# Designing a nanobody against Thermococcus CutA

How does a binder grip a surface crowded with glutamates, whose charges are already well served by water? This site on CutA, a divalent-cation tolerance protein from an unclassified Thermococcus, mixes acidic side chains with aromatic rings and exposed loop backbone. Every structure and outcome here comes from a computational model, and none is experimentally verified.

Target: MEAVLVYTTFPDWESAKKIAREILERKLAVCANMREHEALYWWEDEIKEEKEVGVFFKTEVSKWKDLRNALLELHPYETPMISRIDLDKLNREYSEWMARVLFG

Starting nanobody: QVQLQESGGGLVQPGGSLRLSCAASGSIFNRVAVGWYRQPPGKQREWVATIKVSGFTLYADSVKGRFAISRDNAKNTVYLQMNDLKPEDTAVYYCNAAITRFGSWGQGTQVTVSS

In silico complex, binder last:
Amino acid sequence: MEAVLVYTTFPDWESAKKIAREILERKLAVCANMREHEALYWWEDEIKEEKEVGVFFKTEVSKWKDLRNALLELHPYETPMISRIDLDKLNREYSEWMARVLFG
Amino acid sequence: QVQLQESGGGLVQPGGSLRLSCAASGSIFNRVAVGWYRQPPGKQREWVATIKVSGFTLYADSVKGRFAISRDNAKNTVYLQMNDLKPEDTAVYYCNAAITRFGSWGQGTQVTVSS
Repeated sequence: MEAVLVYTTFPDWESAKKIAREILERKLAVCANMREHEALYWWEDEIKEEKEVGVFFKTEVSKWKDLRNALLELHPYETPMISRIDLDKLNREYSEWMARVLFG
Repeated sequence: QVQLQESGGGLVQPGGSLRLSCAASGSIFNRVAVGWYRQPPGKQREWVATIKVSGFTLYADSVKGRFAISRDNAKNTVYLQMNDLKPEDTAVYYCNAAITRFGSWGQGTQVTVSS
């Protein structure tokens, strides 16, 4: 059991919640932690500022490829950033719960 | 660089229909997702629908089954067909080229649903 976080960002709460729910329903993650943030970013020689919703999905490394592919299909951005963050240690009882949700 | 122009807004009765247009200039129109967003009075801008380069379409739950997004690459235009309009659909509607994040915003087109 190798736990990972998968991070991506959405344009608003409704898209974030809708897609996060779909990901959980497909058993590609056990949890989605969502938070609104302000983003500063370069766009055509300007720094723009927008609000976005960042989502951390809690899952297992074997789900990474399918989760990434589902997010690429469902995401409202054409080329969203989707990153995997490996977790070094996770407490045993939580890890066992994750395994029961993901693998049954 | 993609420049987008919204049109087709207006005053409509509840239950009515409108078709919004998002006309694009620039050579990359058929290489980007286009999204419709709306800003209701006194609220933050919210996502409505997206059409991806693949043709895959996504809708907010509040409009699913009532709105349809489509793309005409020959005309460099994305449409939002809005049916069964409700007072809560009243907003300024914007289209945006959503590549990695938001692109530039235009002036939008006003939709008012009122009896």

Residues are numbered sequentially along each chain, without an antibody numbering scheme. The nanobody's CDR2 and CDR3 loops meet the target's stretch from Leu72 to Thr79, while CDR3 also reaches the strands carrying Tyr41 and Glu50. Each design mutates the incumbent, the best sequence so far.

1. The Ile99→Phe variant, set against the starting incumbent, is predicted to bind about equally well. This CDR3 position keeps its backbone hydrogen bonds to the target's Glu78 and Thr79 and still rests against Trp43. The ring adds contact with Thr79, to no evident benefit, and Ile99 stays.

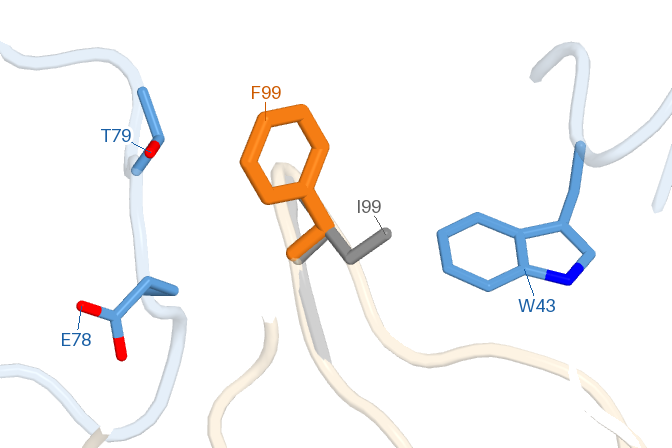
Ile99→Phe beside the target's Trp43, Glu78 and Thr79, with the old side chain gray, the new one orange and target residues blue. Each close-up shows one of several predicted models, with close polar atoms joined by dashes; the discussion ignores those that don't recur across predictions.

2. Next come Lys52→Arg and Leu58→Lys in CDR2, and predicted binding is far looser, with no reliable placement of the nanobody. In the incumbent, Lys52 hydrogen-bonds to the target's backbone at Leu72, His75 and Tyr77, while Leu58 lies against its Leu74. Arginine's broad tip may fit poorly, or lysine may spoil a hydrophobic contact; the pair leaves the cause open.

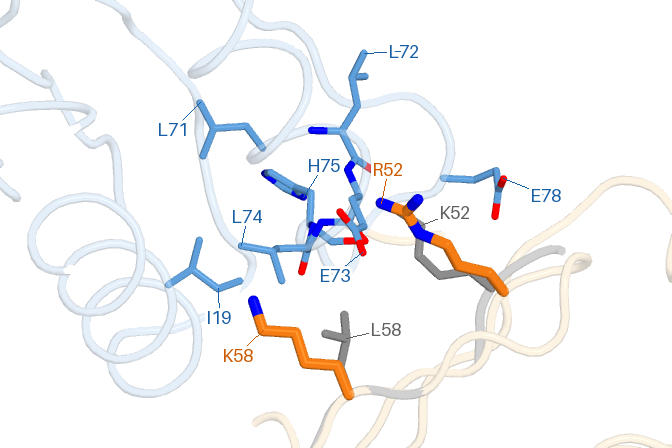
Lys52→Arg and Leu58→Lys laid onto the earlier pose, near the target's Leu72, Leu74 and His75.

3. The sequence containing Phe56→Ala and Thr100→Ile is expected to bind much more loosely, and the model cannot dock it convincingly. Alanine removes the CDR2 ring that covers the target's Glu73 and Leu74, while isoleucine replaces a small polar CDR3 residue beside its Thr79. Either or both could be responsible.

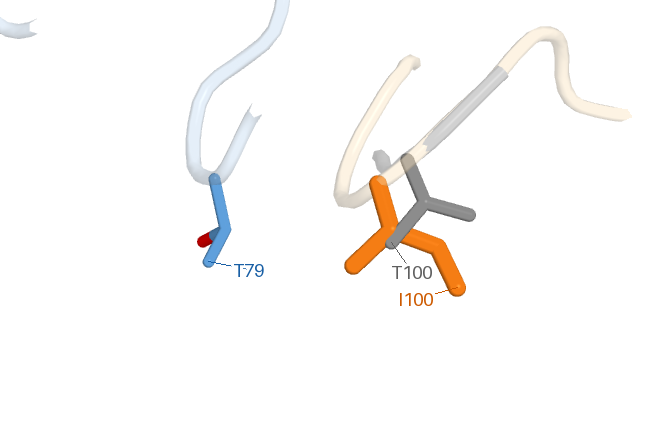
Thr100→Ile beside the target's Thr79.

4. The Lys52→Glu variant is a far weaker binder in the model, again without a dependable pose. Lysine's ammonium group donates hydrogen bonds to the target's backbone carbonyls. A carboxylate cannot, and it would bring negative charge near the target's Glu78, which probably compounds the loss.

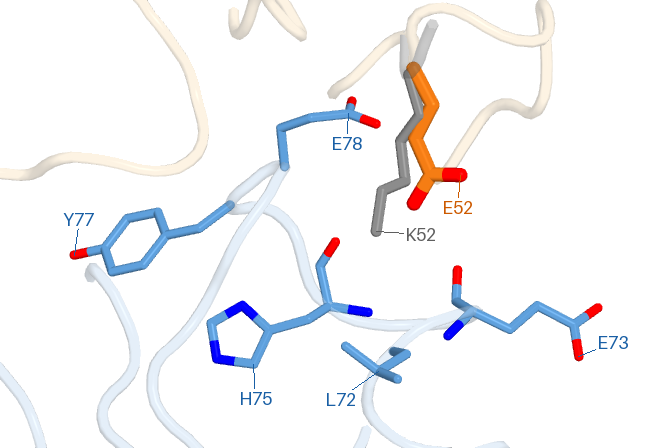
Lys52→Glu laid onto the earlier pose, among the target's Leu72, His75, Tyr77 and Glu78.

5. With Leu58→Ile, the modelled binding is about as tight as the incumbent's. Isoleucine keeps the contact with the target's Leu74 and also reaches Lys18 and Ile19. Either branched hydrophobe seems adequate here, and Leu58 is retained.

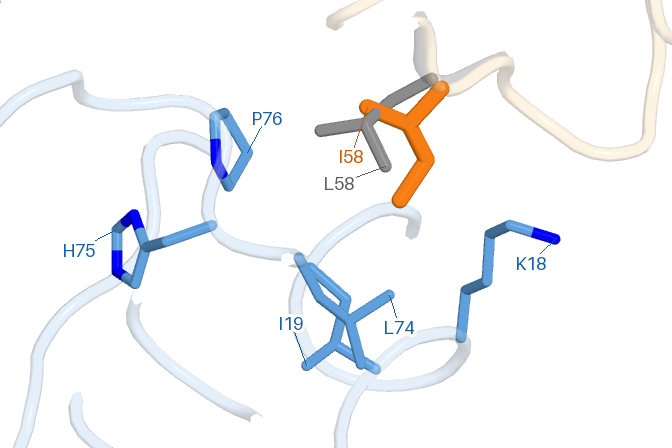
Leu58→Ile near the target's Lys18, Ile19 and Leu74.

6. The sequence carrying Phe56→Lys and Ser104→Phe is predicted to bind more loosely. Lys56 trades ring packing for a salt bridge with the target's Glu73, and Phe104 in CDR3 settles against its Trp43, which serine only grazes. Meanwhile, the binder's Trp47 and Ala98 lose hydrogen bonds to the target's Asp12 and Glu78, respectively. Those losses may outweigh the gains, though neither mutation can be singled out.

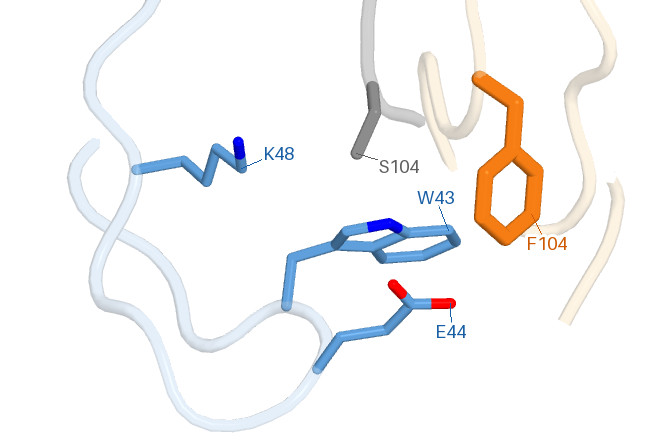
Ser104→Phe near the target's Trp43, Glu44 and Lys48.

7. The Arg101→Gln variant is a stronger predicted binder and becomes the incumbent. In CDR3, arginine leans on the target's Tyr41 and forms a salt bridge with its Glu52. Glutamine keeps the Tyr41 contact, hydrogen-bonds to Glu52 and also packs against Tyr77. A shorter, neutral side chain plausibly sits more comfortably beside these rings.

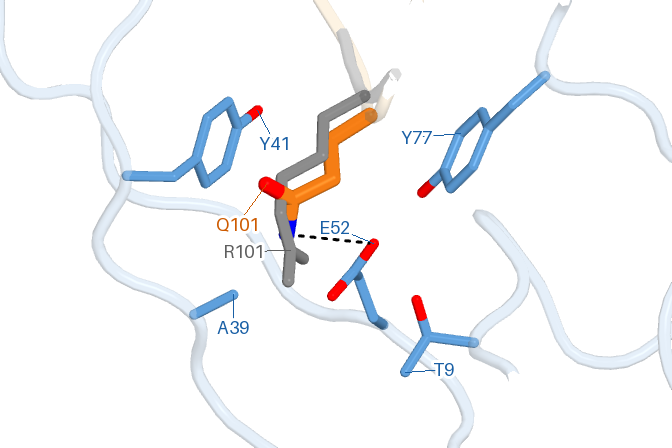
Arg101→Gln with the target's Tyr41, Glu52 and Tyr77.

8. Phe102→Trp is evaluated next, and its computed binding is looser than the incumbent's. The indole preserves this CDR3 position's contacts with the target's Pro11, Tyr41 and Glu50, adding hydrogen bonds to the backbone of Pro11 and Lys51. However, the binder's Arg45 loses its salt bridge with the target's Glu50, suggesting that the larger ring disturbs its surroundings.

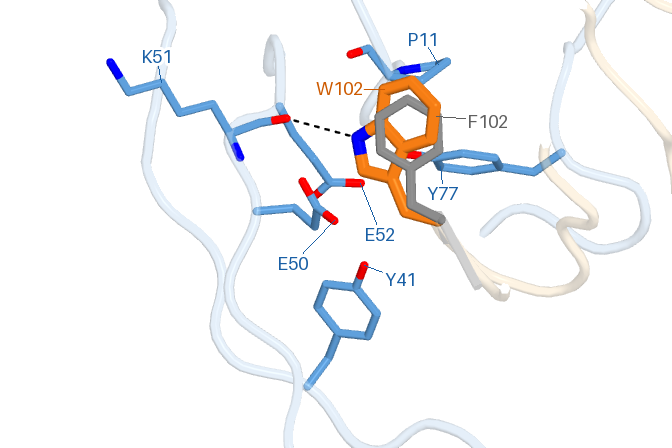
Phe102→Trp among the target's Pro11, Tyr41, Glu50 and Lys51.

9. The sequence containing Ile99→Leu should bind with essentially unchanged tightness, according to the model. Leucine exchanges packing on the target's Trp43 for packing on Thr79, and the backbone bonds to Glu78 and Thr79 persist. As with phenylalanine, the main chain appears to matter more than the hydrophobe's shape. Ile99 stays.

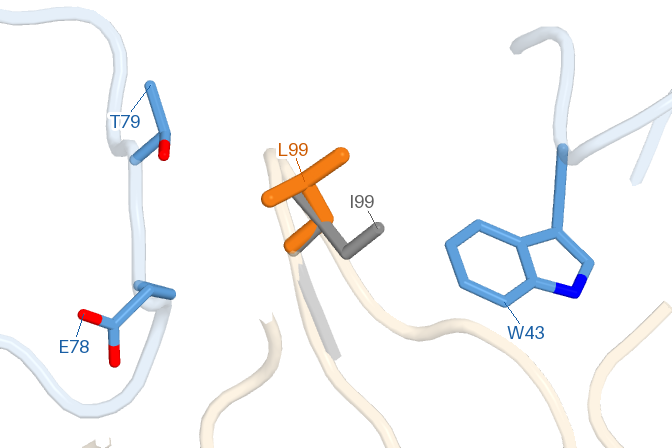
Ile99→Leu beside the target's Trp43, Glu78 and Thr79.

10. The variant with Phe56→Val and Ala98→Asn is a stronger binder in the model and takes over as incumbent. Val56 gives up the contact with the target's Leu74 and merely brushes Glu73. In CDR3, Asn98 packs against the target's Tyr77, as alanine does, but adds hydrogen bonds to the backbone of Pro76 and Glu78. The binder's Trp47 also regains its bond to the target's Asp12. The amide is an appealing explanation, but the two mutations share the result.

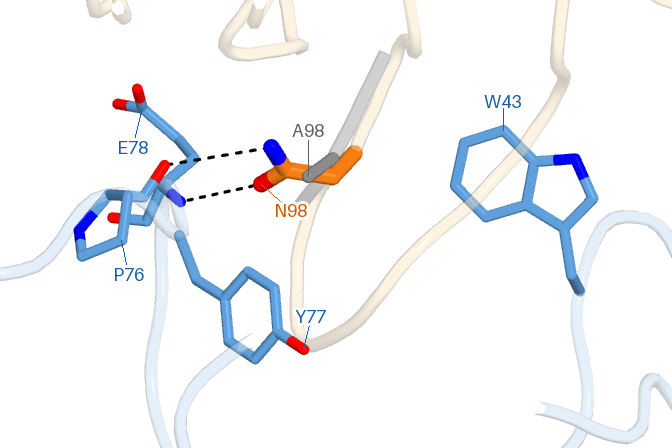
Ala98→Asn near the target's Pro76, Tyr77 and Glu78.

11. Under Ser104→Ala, predicted binding is about as tight as before. In the incumbent, Ser104 hydrogen-bonds to the target's Trp43 and Glu44. Alanine loses these bonds, and the binder's Val2 lets go of Glu44 too, so they seem to contribute little overall. Serine is kept.

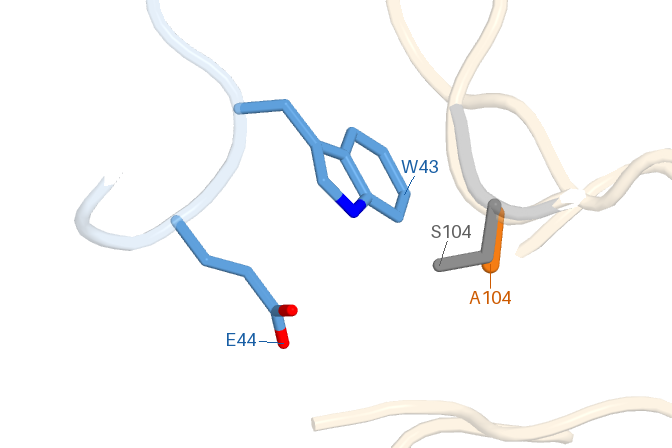
Ser104→Ala beside the target's Trp43 and Glu44.

12. The sequence containing Gly103→Asp is expected to bind far more loosely. Glycine's backbone in CDR3 hydrogen-bonds to the target's Lys48; aspartate loses that bond and presses against Trp43 instead. The loop may need glycine's flexibility, and a carboxylate is probably unwelcome against an indole on an already acidic surface.

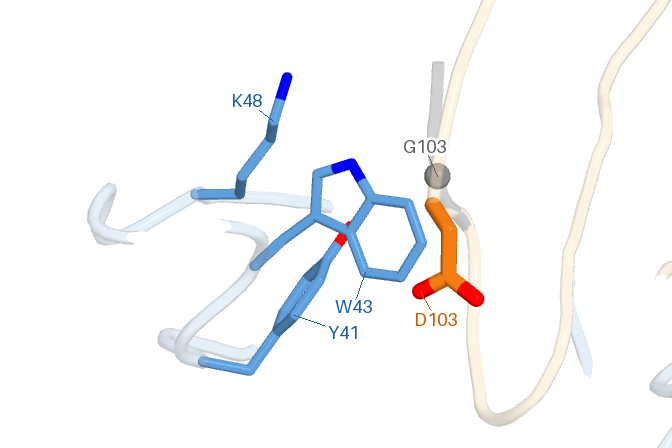
Gly103→Asp near the target's Tyr41, Trp43 and Lys48.

13. The Thr100→Lys variant is a weaker predicted binder than the incumbent. Threonine nestles against the target's Thr79, whereas lysine only skims it and Tyr77, finding no acidic partner. Next door, the binder's Gln101 loses contact with the target's Tyr77. A compact residue seems better suited to this spot.

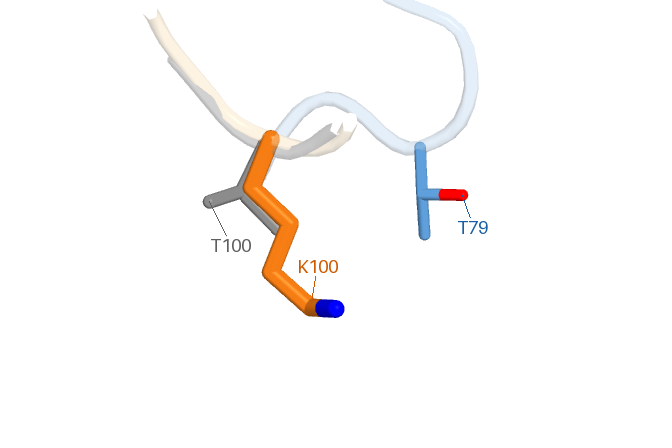
Thr100→Lys beside the target's Thr79.

14. With Asn98→Leu, the model gives a looser binder. Leucine packs on the target's Pro76 and Tyr77 and makes a main-chain bond to Glu78, but it cannot reproduce the amide's hydrogen bonds. The binder's Trp47 also loses its bond to the target's Asp12. With Val56 held constant, this supports a preference for asparagine over a similarly sized hydrophobe.

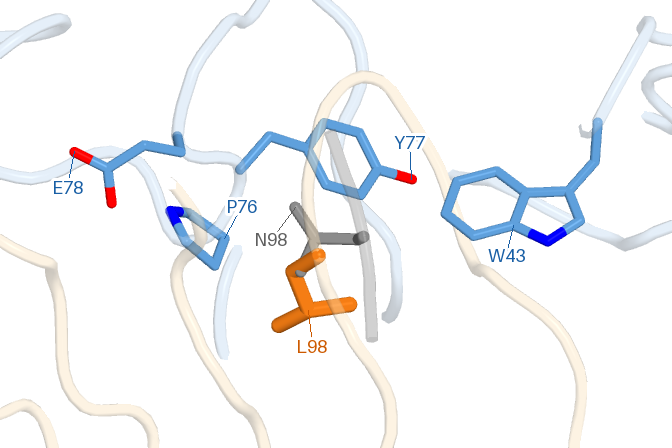
Asn98→Leu near the target's Pro76, Tyr77 and Glu78.

15. The sequence combining Thr50→Met and Asn98→Leu is predicted to bind much more loosely than the incumbent. Leu98 behaves as before, and Met50 in CDR2 touches the target's Pro76 just as threonine does. The steeper fall than with Leu98 alone implicates methionine, although the contacts do not show why.

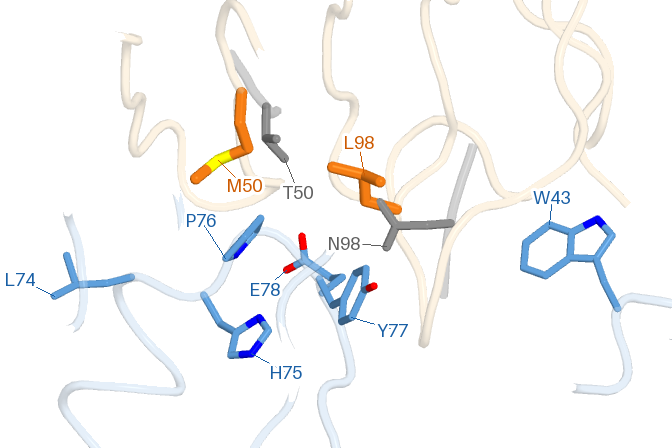
Thr50→Met and Asn98→Leu near the target's Leu74, Pro76, Tyr77 and Glu78.

16. The Tyr59→Phe variant is a roughly equivalent binder in the model. Either ring at this CDR2 position scarcely reaches the target's Lys18, so the hydroxyl seems to have little role at the interface. Tyr59 remains.

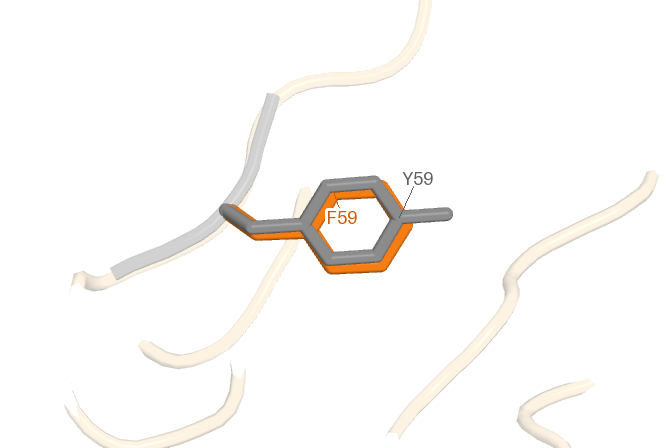
Tyr59→Phe, with no target residue close enough to be drawn.

17. For Phe102→Leu, predicted binding is tighter than the incumbent's, and the mutation is kept. Leucine retains the packing against the target's Pro11 and Glu50 and the backbone bond to Tyr41, while gaining contact with Tyr77. Taken with the tryptophan result, this suggests a space better suited to a modest aliphatic group than to a large ring.

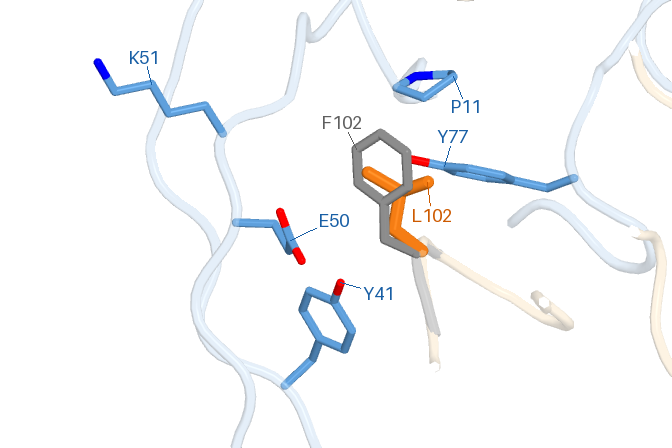
Phe102→Leu among the target's Pro11, Tyr41, Glu50 and Tyr77.

Design 17 is the best overall, carrying Phe56→Val, Ala98→Asn, Arg101→Gln and Phe102→Leu. It is predicted to bind far better than the starting nanobody, and the model is confident in its interface.

Final nanobody: QVQLQESGGGLVQPGGSLRLSCAASGSIFNRVAVGWYRQPPGKQREWVATIKVSGVTLYADSVKGRFAISRDNAKNTVYLQMNDLKPEDTAVYYCNANITQLGSWGQGTQVTVSS

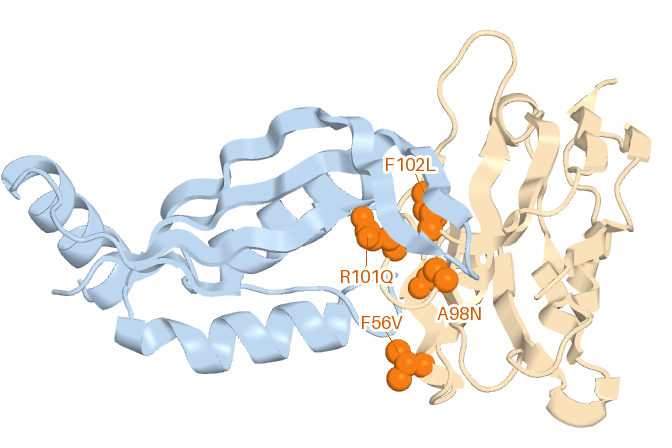
The final complex, with the target pale blue, the binder pale orange and the side chains that differ from the start as orange spheres.

What does this target want? The predictions favor a binder that satisfies the exposed backbone from the target's Leu72 to Thr79, using lysine at binder position 52, asparagine at 98 and the main chain at 99. Around the target's Tyr41 and Tyr77, they favor moderately sized side chains: neutral, hydrogen-bonding glutamine at binder position 101 and leucine at 102. Glycine at 103 and threonine at 50 and 100 are best kept, as is the framework salt bridge from Arg45 to the target's Glu50. Binder positions 58 and 99 accept alternative hydrophobes, while 59 and 104 tolerate losing a hydroxyl.

The predictions argue against acids at binder positions 52 and 103, tryptophan at 102, leucine at 98, lysine at 100 and probably methionine at 50. Despite all the target's glutamates, they give little reason to add positive charge, and instead favor close fit and well-placed hydrogen bonds.